Antibody variants against basic phospholipase A2 10

The target was basic phospholipase A2 10: SLLQFNKMIKFETRKSGVPFYAAYGCYCGWGGRRPKDPTDRCCFVHDCCYGKLTKCNTKWDIYSYSLKSGYITCGKGTWCKEQICECDRVAAECLRRSLNTYKNEYMFYPDSRCRGPPEYTC

The starting antibody Fv, with VH and VL each numbered sequentially, was: VH: QVQLVQSGAEVKKPGASVKVSCKASGYTFTDHDINWMRQAPGQGLEWMGWINPQDGMTTYADKFQGRVTFTLDTSISTAYMELSRLRSDDTAVYYCAREVEDFGVVAAYWGQGTLVTVSS VL: DVVMTQSPLSLPVTLGQPASISCRSSQSLLISKFGNLLHWYLQKPGQSPQLLIYLVFIRASGVPDRFSGSGSGTDFTLKISRVEAEDVGVYYCMQSVGGRGTFGQGTKLEIK

All structures and binding outcomes described here were predicted by computation, and none was measured in an assay.

The first design made the replacement VL F34->L in CDR-L1, where the phenylalanine lay against target I9, G17, V18, Y21 and A22. Predicted affinity was lower, so the start remained the parent sequence, the best design so far. The variant could not be placed reliably, but leucine may have filled this largely nonpolar pocket less fully than the ring.

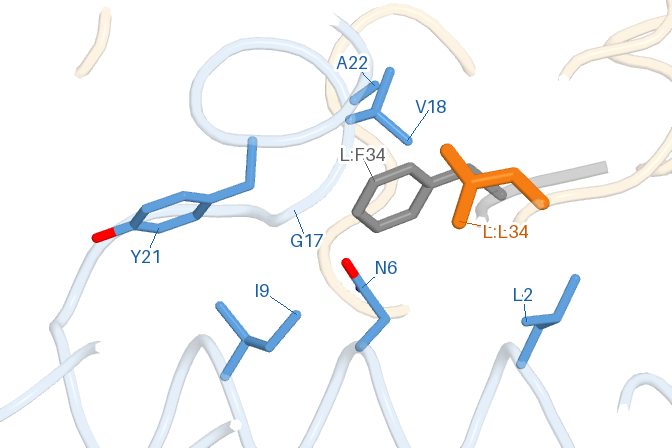
VL F34->L is shown near target I9, V18, Y21 and A22, with the old side chain gray, the new one orange and target residues blue. Only one of the repeated predictions is pictured each time, with dashes for its possible hydrogen bonds; only those that persist from model to model count as bonds in the text.

VH W50->Y changed a CDR-H2 tryptophan that rested on target P19 and F20. This design was predicted to bind worse and was set aside. Its geometry was uncertain, though the smaller, more polar ring plausibly covered that hydrophobic patch less well.

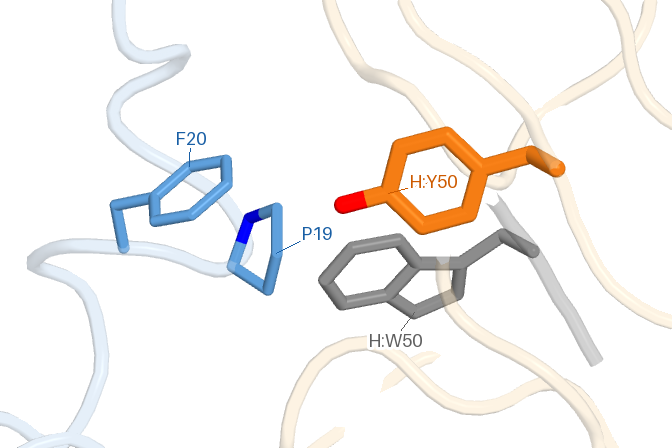
VH W50->Y is shown beside target P19 and F20.

VL F34->E put an acid in place of the ring that touched target I9, V18 and their neighbours. The predicted effect was negative, and F34 stayed. No dependable structure emerged, but burying a carboxylate among nonpolar groups would probably cost hydration with little in return.

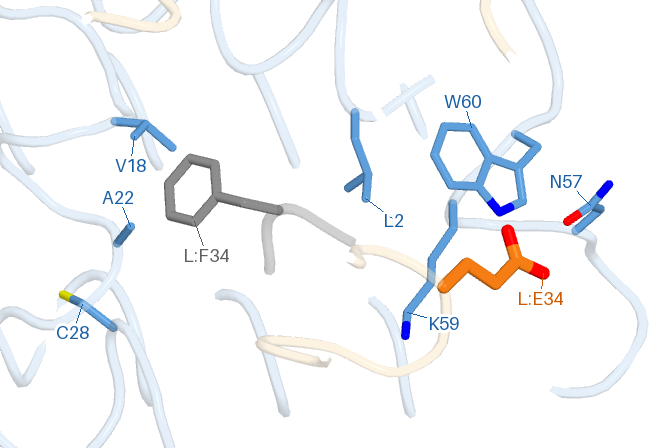
VL F34->E is laid onto the earlier design's pose, near target L2, V18, A22 and K59.

The next design paired VL L37->N with VL F57->I. The leucine had contacted target V18, and the CDR-L2 phenylalanine target W60. Together they were predicted to be harmful, and the design was dropped. The new contacts were unresolved. Lost hydrophobic packing was a possible cause, although the two replacements could not be judged separately.

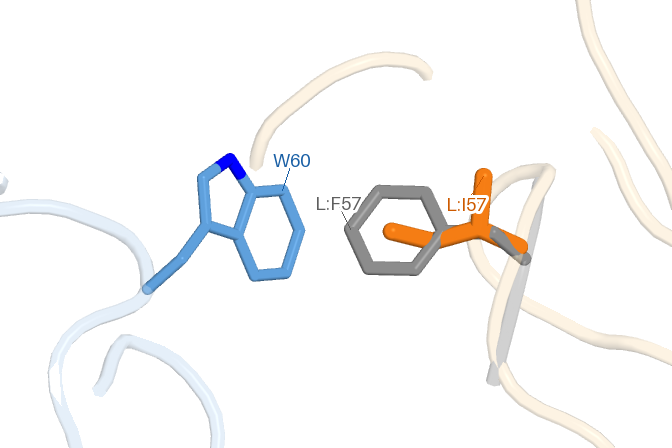
VL F57->I is shown next to target W60.

VL K33->D reversed a charge in CDR-L1. The lysine had packed against target C28, C43 and H46, hydrogen-bonded to H46 and the C43 backbone, and formed a salt bridge with D47. Predicted affinity fell, leaving the parent sequence unchanged. The model gave no trustworthy arrangement, but an aspartate facing target D47 would likely be repelled.

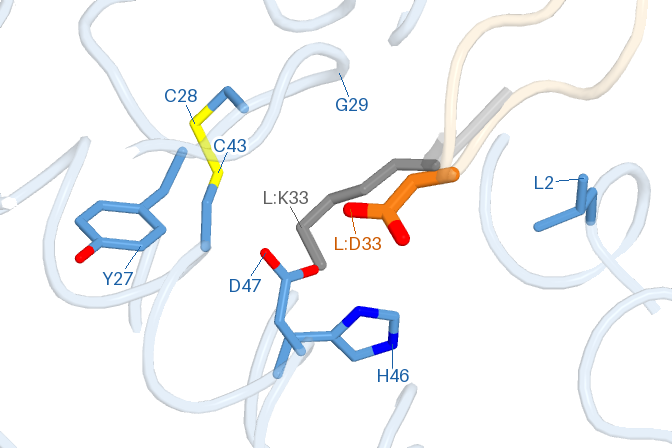
VL K33->D is shown among target C28, C43, H46 and D47.

In CDR-L3, VL G98->N added a side chain where glycine had only grazed target F108. The design was predicted to bind better and became the parent sequence. The asparagine formed a hydrogen bond with target W30, suggesting that it reached a partner unavailable to glycine.

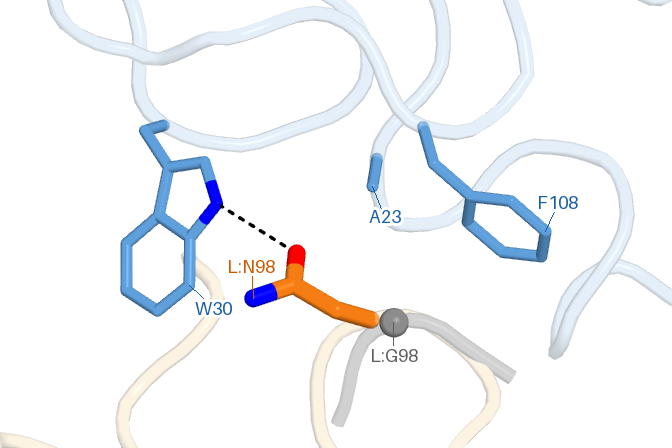
VL G98->N is shown with target A23, W30 and F108.

VL K33->L and VL L55->M were then tried together. The lysine had bonded to target C43, H46 and D47, while the CDR-L2 leucine brushed target L3 and W60. Predicted affinity was about the same, and neither replacement was kept. VL L33 packed against target F5 and C28, and the methionine found no steady partner. VL F34 traded target Y21 for N6, and VL F57 lost target W60. Nonpolar packing may have offset the missing polar bonds, which would mean that VL position 33 could do without a positive charge while still disfavoring a negative one.

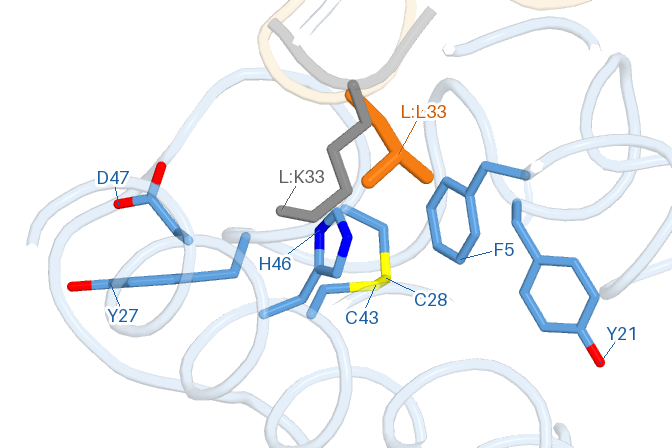
VL K33->L is shown among target F5, C28, H46 and D47.

Another design combined VH H32->Y in CDR-H1 with VL G99->T in CDR-L3. The histidine had made marginal contact with target K10, as had the glycine with target P19 and F108. Predicted affinity was far lower, and the pair was discarded. No reliable complex was available to explain this. Either larger residue might have crowded the interface, or the loop might have needed glycine's flexibility.

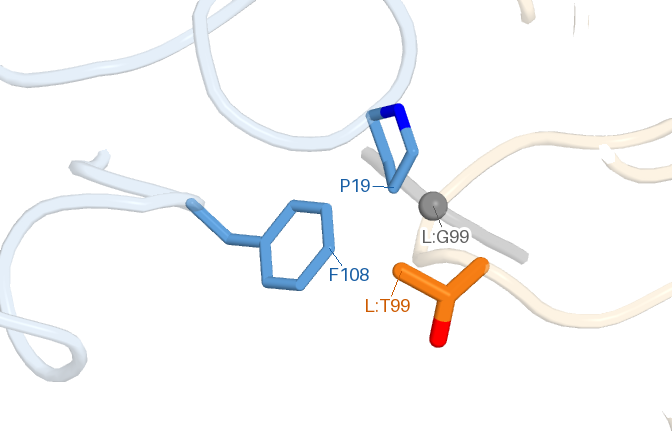
VL G99->T is shown near target P19 and F108.

VL I31->W enlarged a CDR-L1 residue that sat against target A22, G29 and W30. The predicted effect was strongly negative, so the parent sequence stood. The binding mode was uncertain, but the indole was probably too bulky for a site so close to the target backbone.

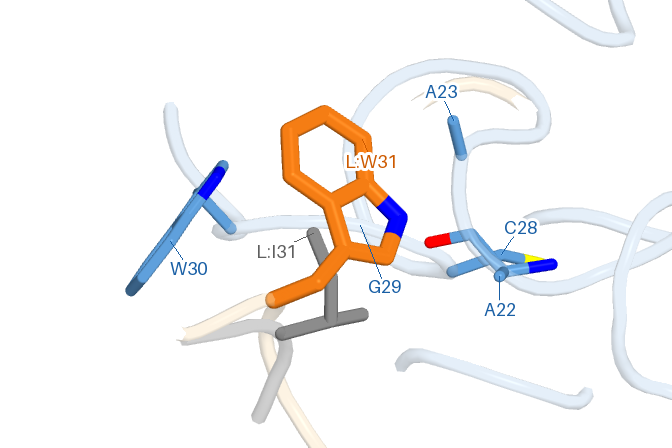
VL I31->W is shown with target A22, G29 and W30.

VH M57->Y came with VL S28->F. The CDR-H2 methionine had packed against target N104 and M107, and the CDR-L1 serine had scarcely reached target W30. The pair was predicted to be harmless but offered no clear gain and was not adopted. Tyrosine kept the methionine's partners and phenylalanine made no lasting contact, so the rings apparently added little.

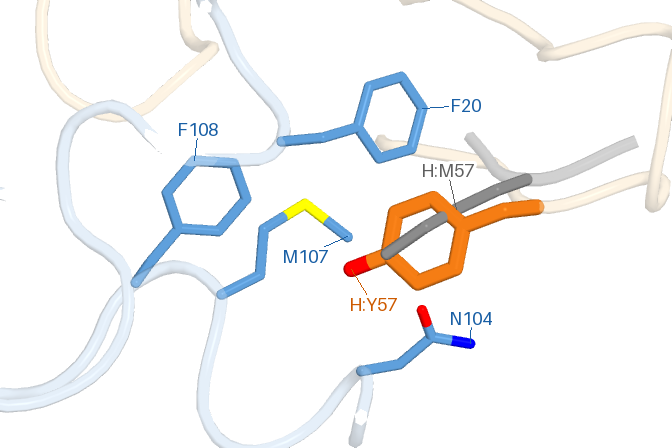
VH M57->Y is shown beside target F20, N104 and M107.

VL F34->K placed a positive charge where the ring met target I9, G17, V18, Y21 and A22. This design was predicted to bind much worse and was rejected. Its contacts could not be assigned with confidence. With leucine, glutamate and lysine all disfavored, the pocket seemed to prefer a large, uncharged ring.

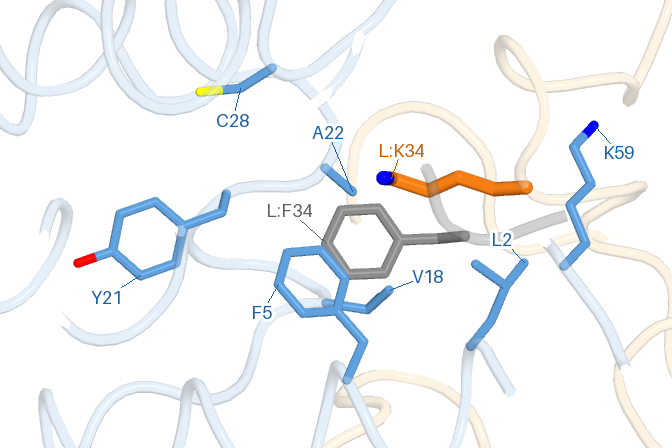
VL F34->K is laid onto the earlier design's pose, near target F5, V18, Y21 and A22.

VH D33->F replaced a CDR-H1 aspartate at the fringe of target P19 and F20. Predicted affinity was higher, and the replacement joined the parent sequence. The phenylalanine packed against both residues, while VH W50 lost both and VH N52 lost target F20. VH Q54 gained a hydrogen bond to the target R14 backbone, and VL K33 gained packing against target H46. An aromatic ring likely suited the proline and phenylalanine surface better than a carboxylate had.

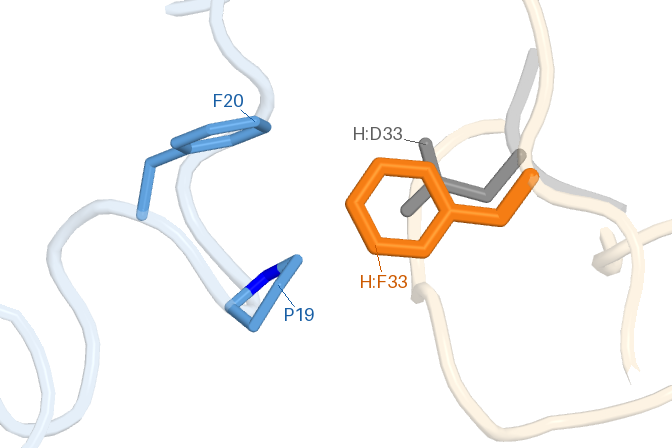
VH D33->F is shown against target P19 and F20.

VL I31->L and VL S32->K altered adjacent residues. The isoleucine had touched target A22, G29 and W30, and the serine backbone had hydrogen-bonded to target G29 and K59. The combination was predicted to be helpful, and both were carried forward. Those contacts persisted, and the lysine added packing and a salt bridge with target D47, although VL F34 lost target I9 and VL V97 lost target W30. The new charge pair was a plausible contributor, but neither replacement was tested alone.

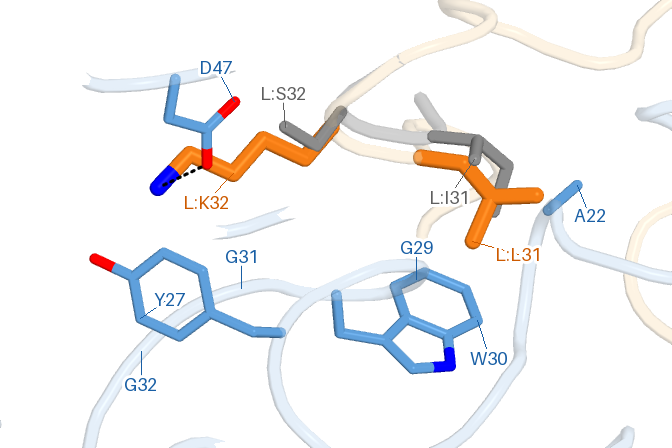
VL I31->L and VL S32->K are shown with target A22, G29, W30 and D47.

VH D31->Q neutralized a CDR-H1 residue that formed a salt bridge with target R14 and a backbone hydrogen bond to target K10. The predicted effect was roughly neutral, and aspartate was retained. Glutamine kept the backbone bond but lost the salt bridge, while VL V97 regained target W30. The bridge perhaps contributed little, as is common for charge pairs exposed to water.

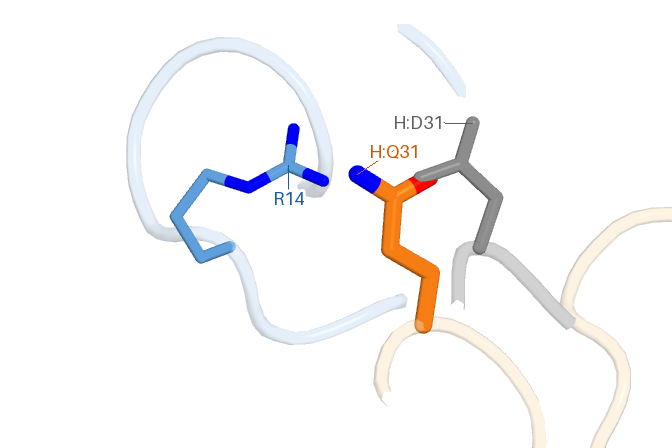
VH D31->Q is shown next to target R14.

VH F103->L was combined with VL F57->I. The first ring, in CDR-H3, had lain on target L3, N6 and V18, and the second on target W60. The predicted effect was positive, making this the parent sequence. Leucine kept target L3 and V18, and isoleucine kept target W60. VH D102 gained a salt bridge with target K7, VL L31 reached target A23, and framework VL Y54 reached target L3, while VL K32 lost its backbone bond to target G29. The smaller side chains may have let neighbouring residues settle closer, though the credit could not be divided. The result also hinted that VL L37->N had been the liability in the earlier pairing with VL F57->I, albeit in a different parent sequence.

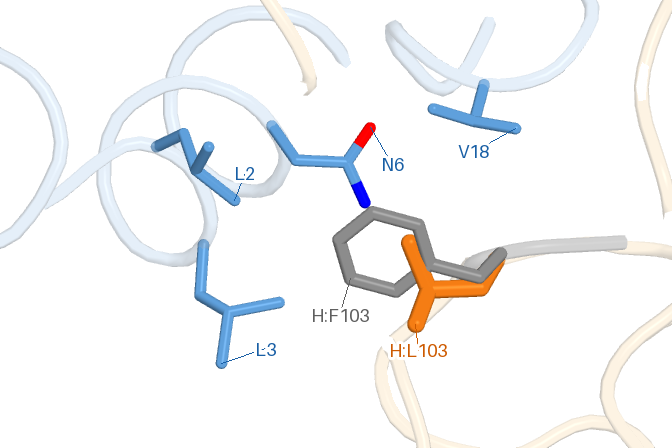
VH F103->L is shown among target L2, L3, N6 and V18.

VL I58->V shortened a CDR-L2 side chain that contacted target L3 and W60. Predicted affinity hardly moved, and isoleucine stayed. Valine held on to target W60 alone, suggesting that the contact with target L3 was dispensable here.

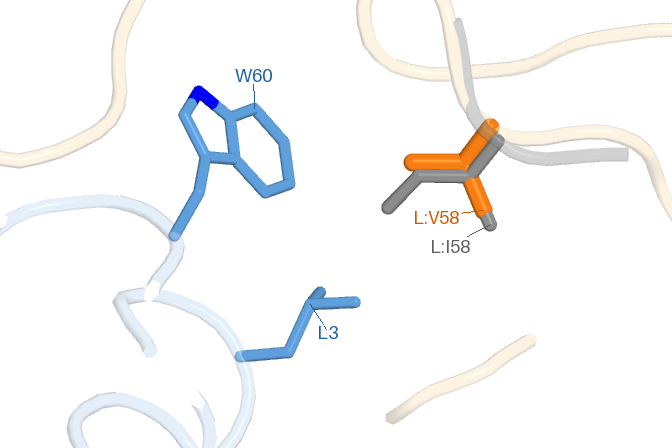
VL I58->V is shown with target L3 and W60.

VH D102->G and VH V105->P both changed CDR-H3. The aspartate had formed salt bridges with target K7 and K10 and backbone hydrogen bonds to target N6 and S16, whereas the valine had no consistent contact. The pair was predicted to be very harmful and was not kept. Glycine bonded through its backbone to target N6 and V18 but lost both salt bridges, and proline only skimmed target V18. VH E101 also lost its bridge to target K7, and VH L103 lost target L3 and V18. Regained contacts from VH W50 to target P19, and from VL L31 and K32 to target G29, evidently did not compensate. Lost charge pairing and a reshaped loop may both have mattered.

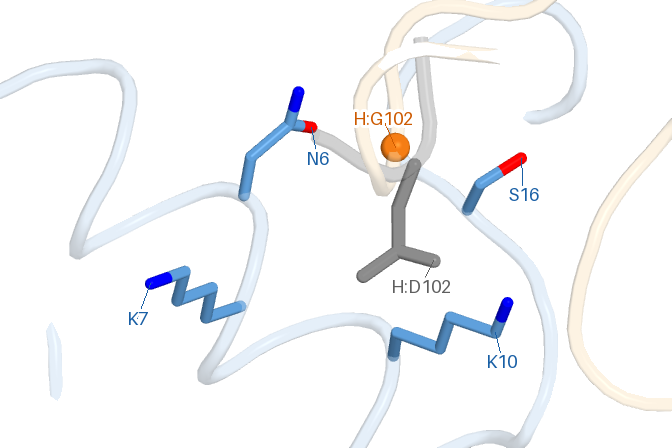
VH D102->G is shown near target N6, K7, K10 and S16.

The best design overall carried VH D33->F and F103->L with VL I31->L, S32->K, F57->I and G98->N. It had a confidently modelled interface and was predicted to bind far better than the start. Its sequence was: VH: QVQLVQSGAEVKKPGASVKVSCKASGYTFTDHFINWMRQAPGQGLEWMGWINPQDGMTTYADKFQGRVTFTLDTSISTAYMELSRLRSDDTAVYYCAREVEDLGVVAAYWGQGTLVTVSS VL: DVVMTQSPLSLPVTLGQPASISCRSSQSLLLKKFGNLLHWYLQKPGQSPQLLIYLVIIRASGVPDRFSGSGSGTDFTLKISRVEAEDVGVYYCMQSVNGRGTFGQGTKLEIK

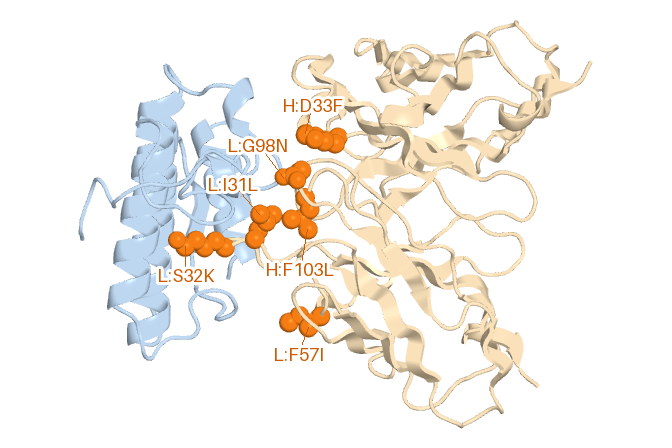
The whole final complex is shown with the target pale blue, the binder pale orange and the side chains that differ from the start as orange spheres.

Against this target, the predictions favored a closely fitted CDR-L1. That meant phenylalanine at VL 34 against target V18 and A22, a medium aliphatic residue at VL 31 beside target W30, and lysines at VL 32 and 33 facing target D47, although leucine appeared tolerable at VL 33. They also favored an aromatic ring at VH 33 over target P19 and F20, and asparagine at VL 98, which ended up against target F108. On evidence from paired replacements, they favored an acidic CDR-H3, with VH E101 and D102 facing the target's K7 and K10 patch, and aliphatic residues at VH 103 and VL 57 for target L3, V18 and W60.

The predictions argued against leucine or a charge at VL 34, tryptophan at VL 31, an acid at VL 33 and, in the starting design, tyrosine at VH 50. They also disfavored enlarging VH 32 and VL 99 together, or combining glycine at VH 102 with proline at VH 105. The replacements tried at VH 31, VH 57, VL 28 and VL 58 made little predicted difference.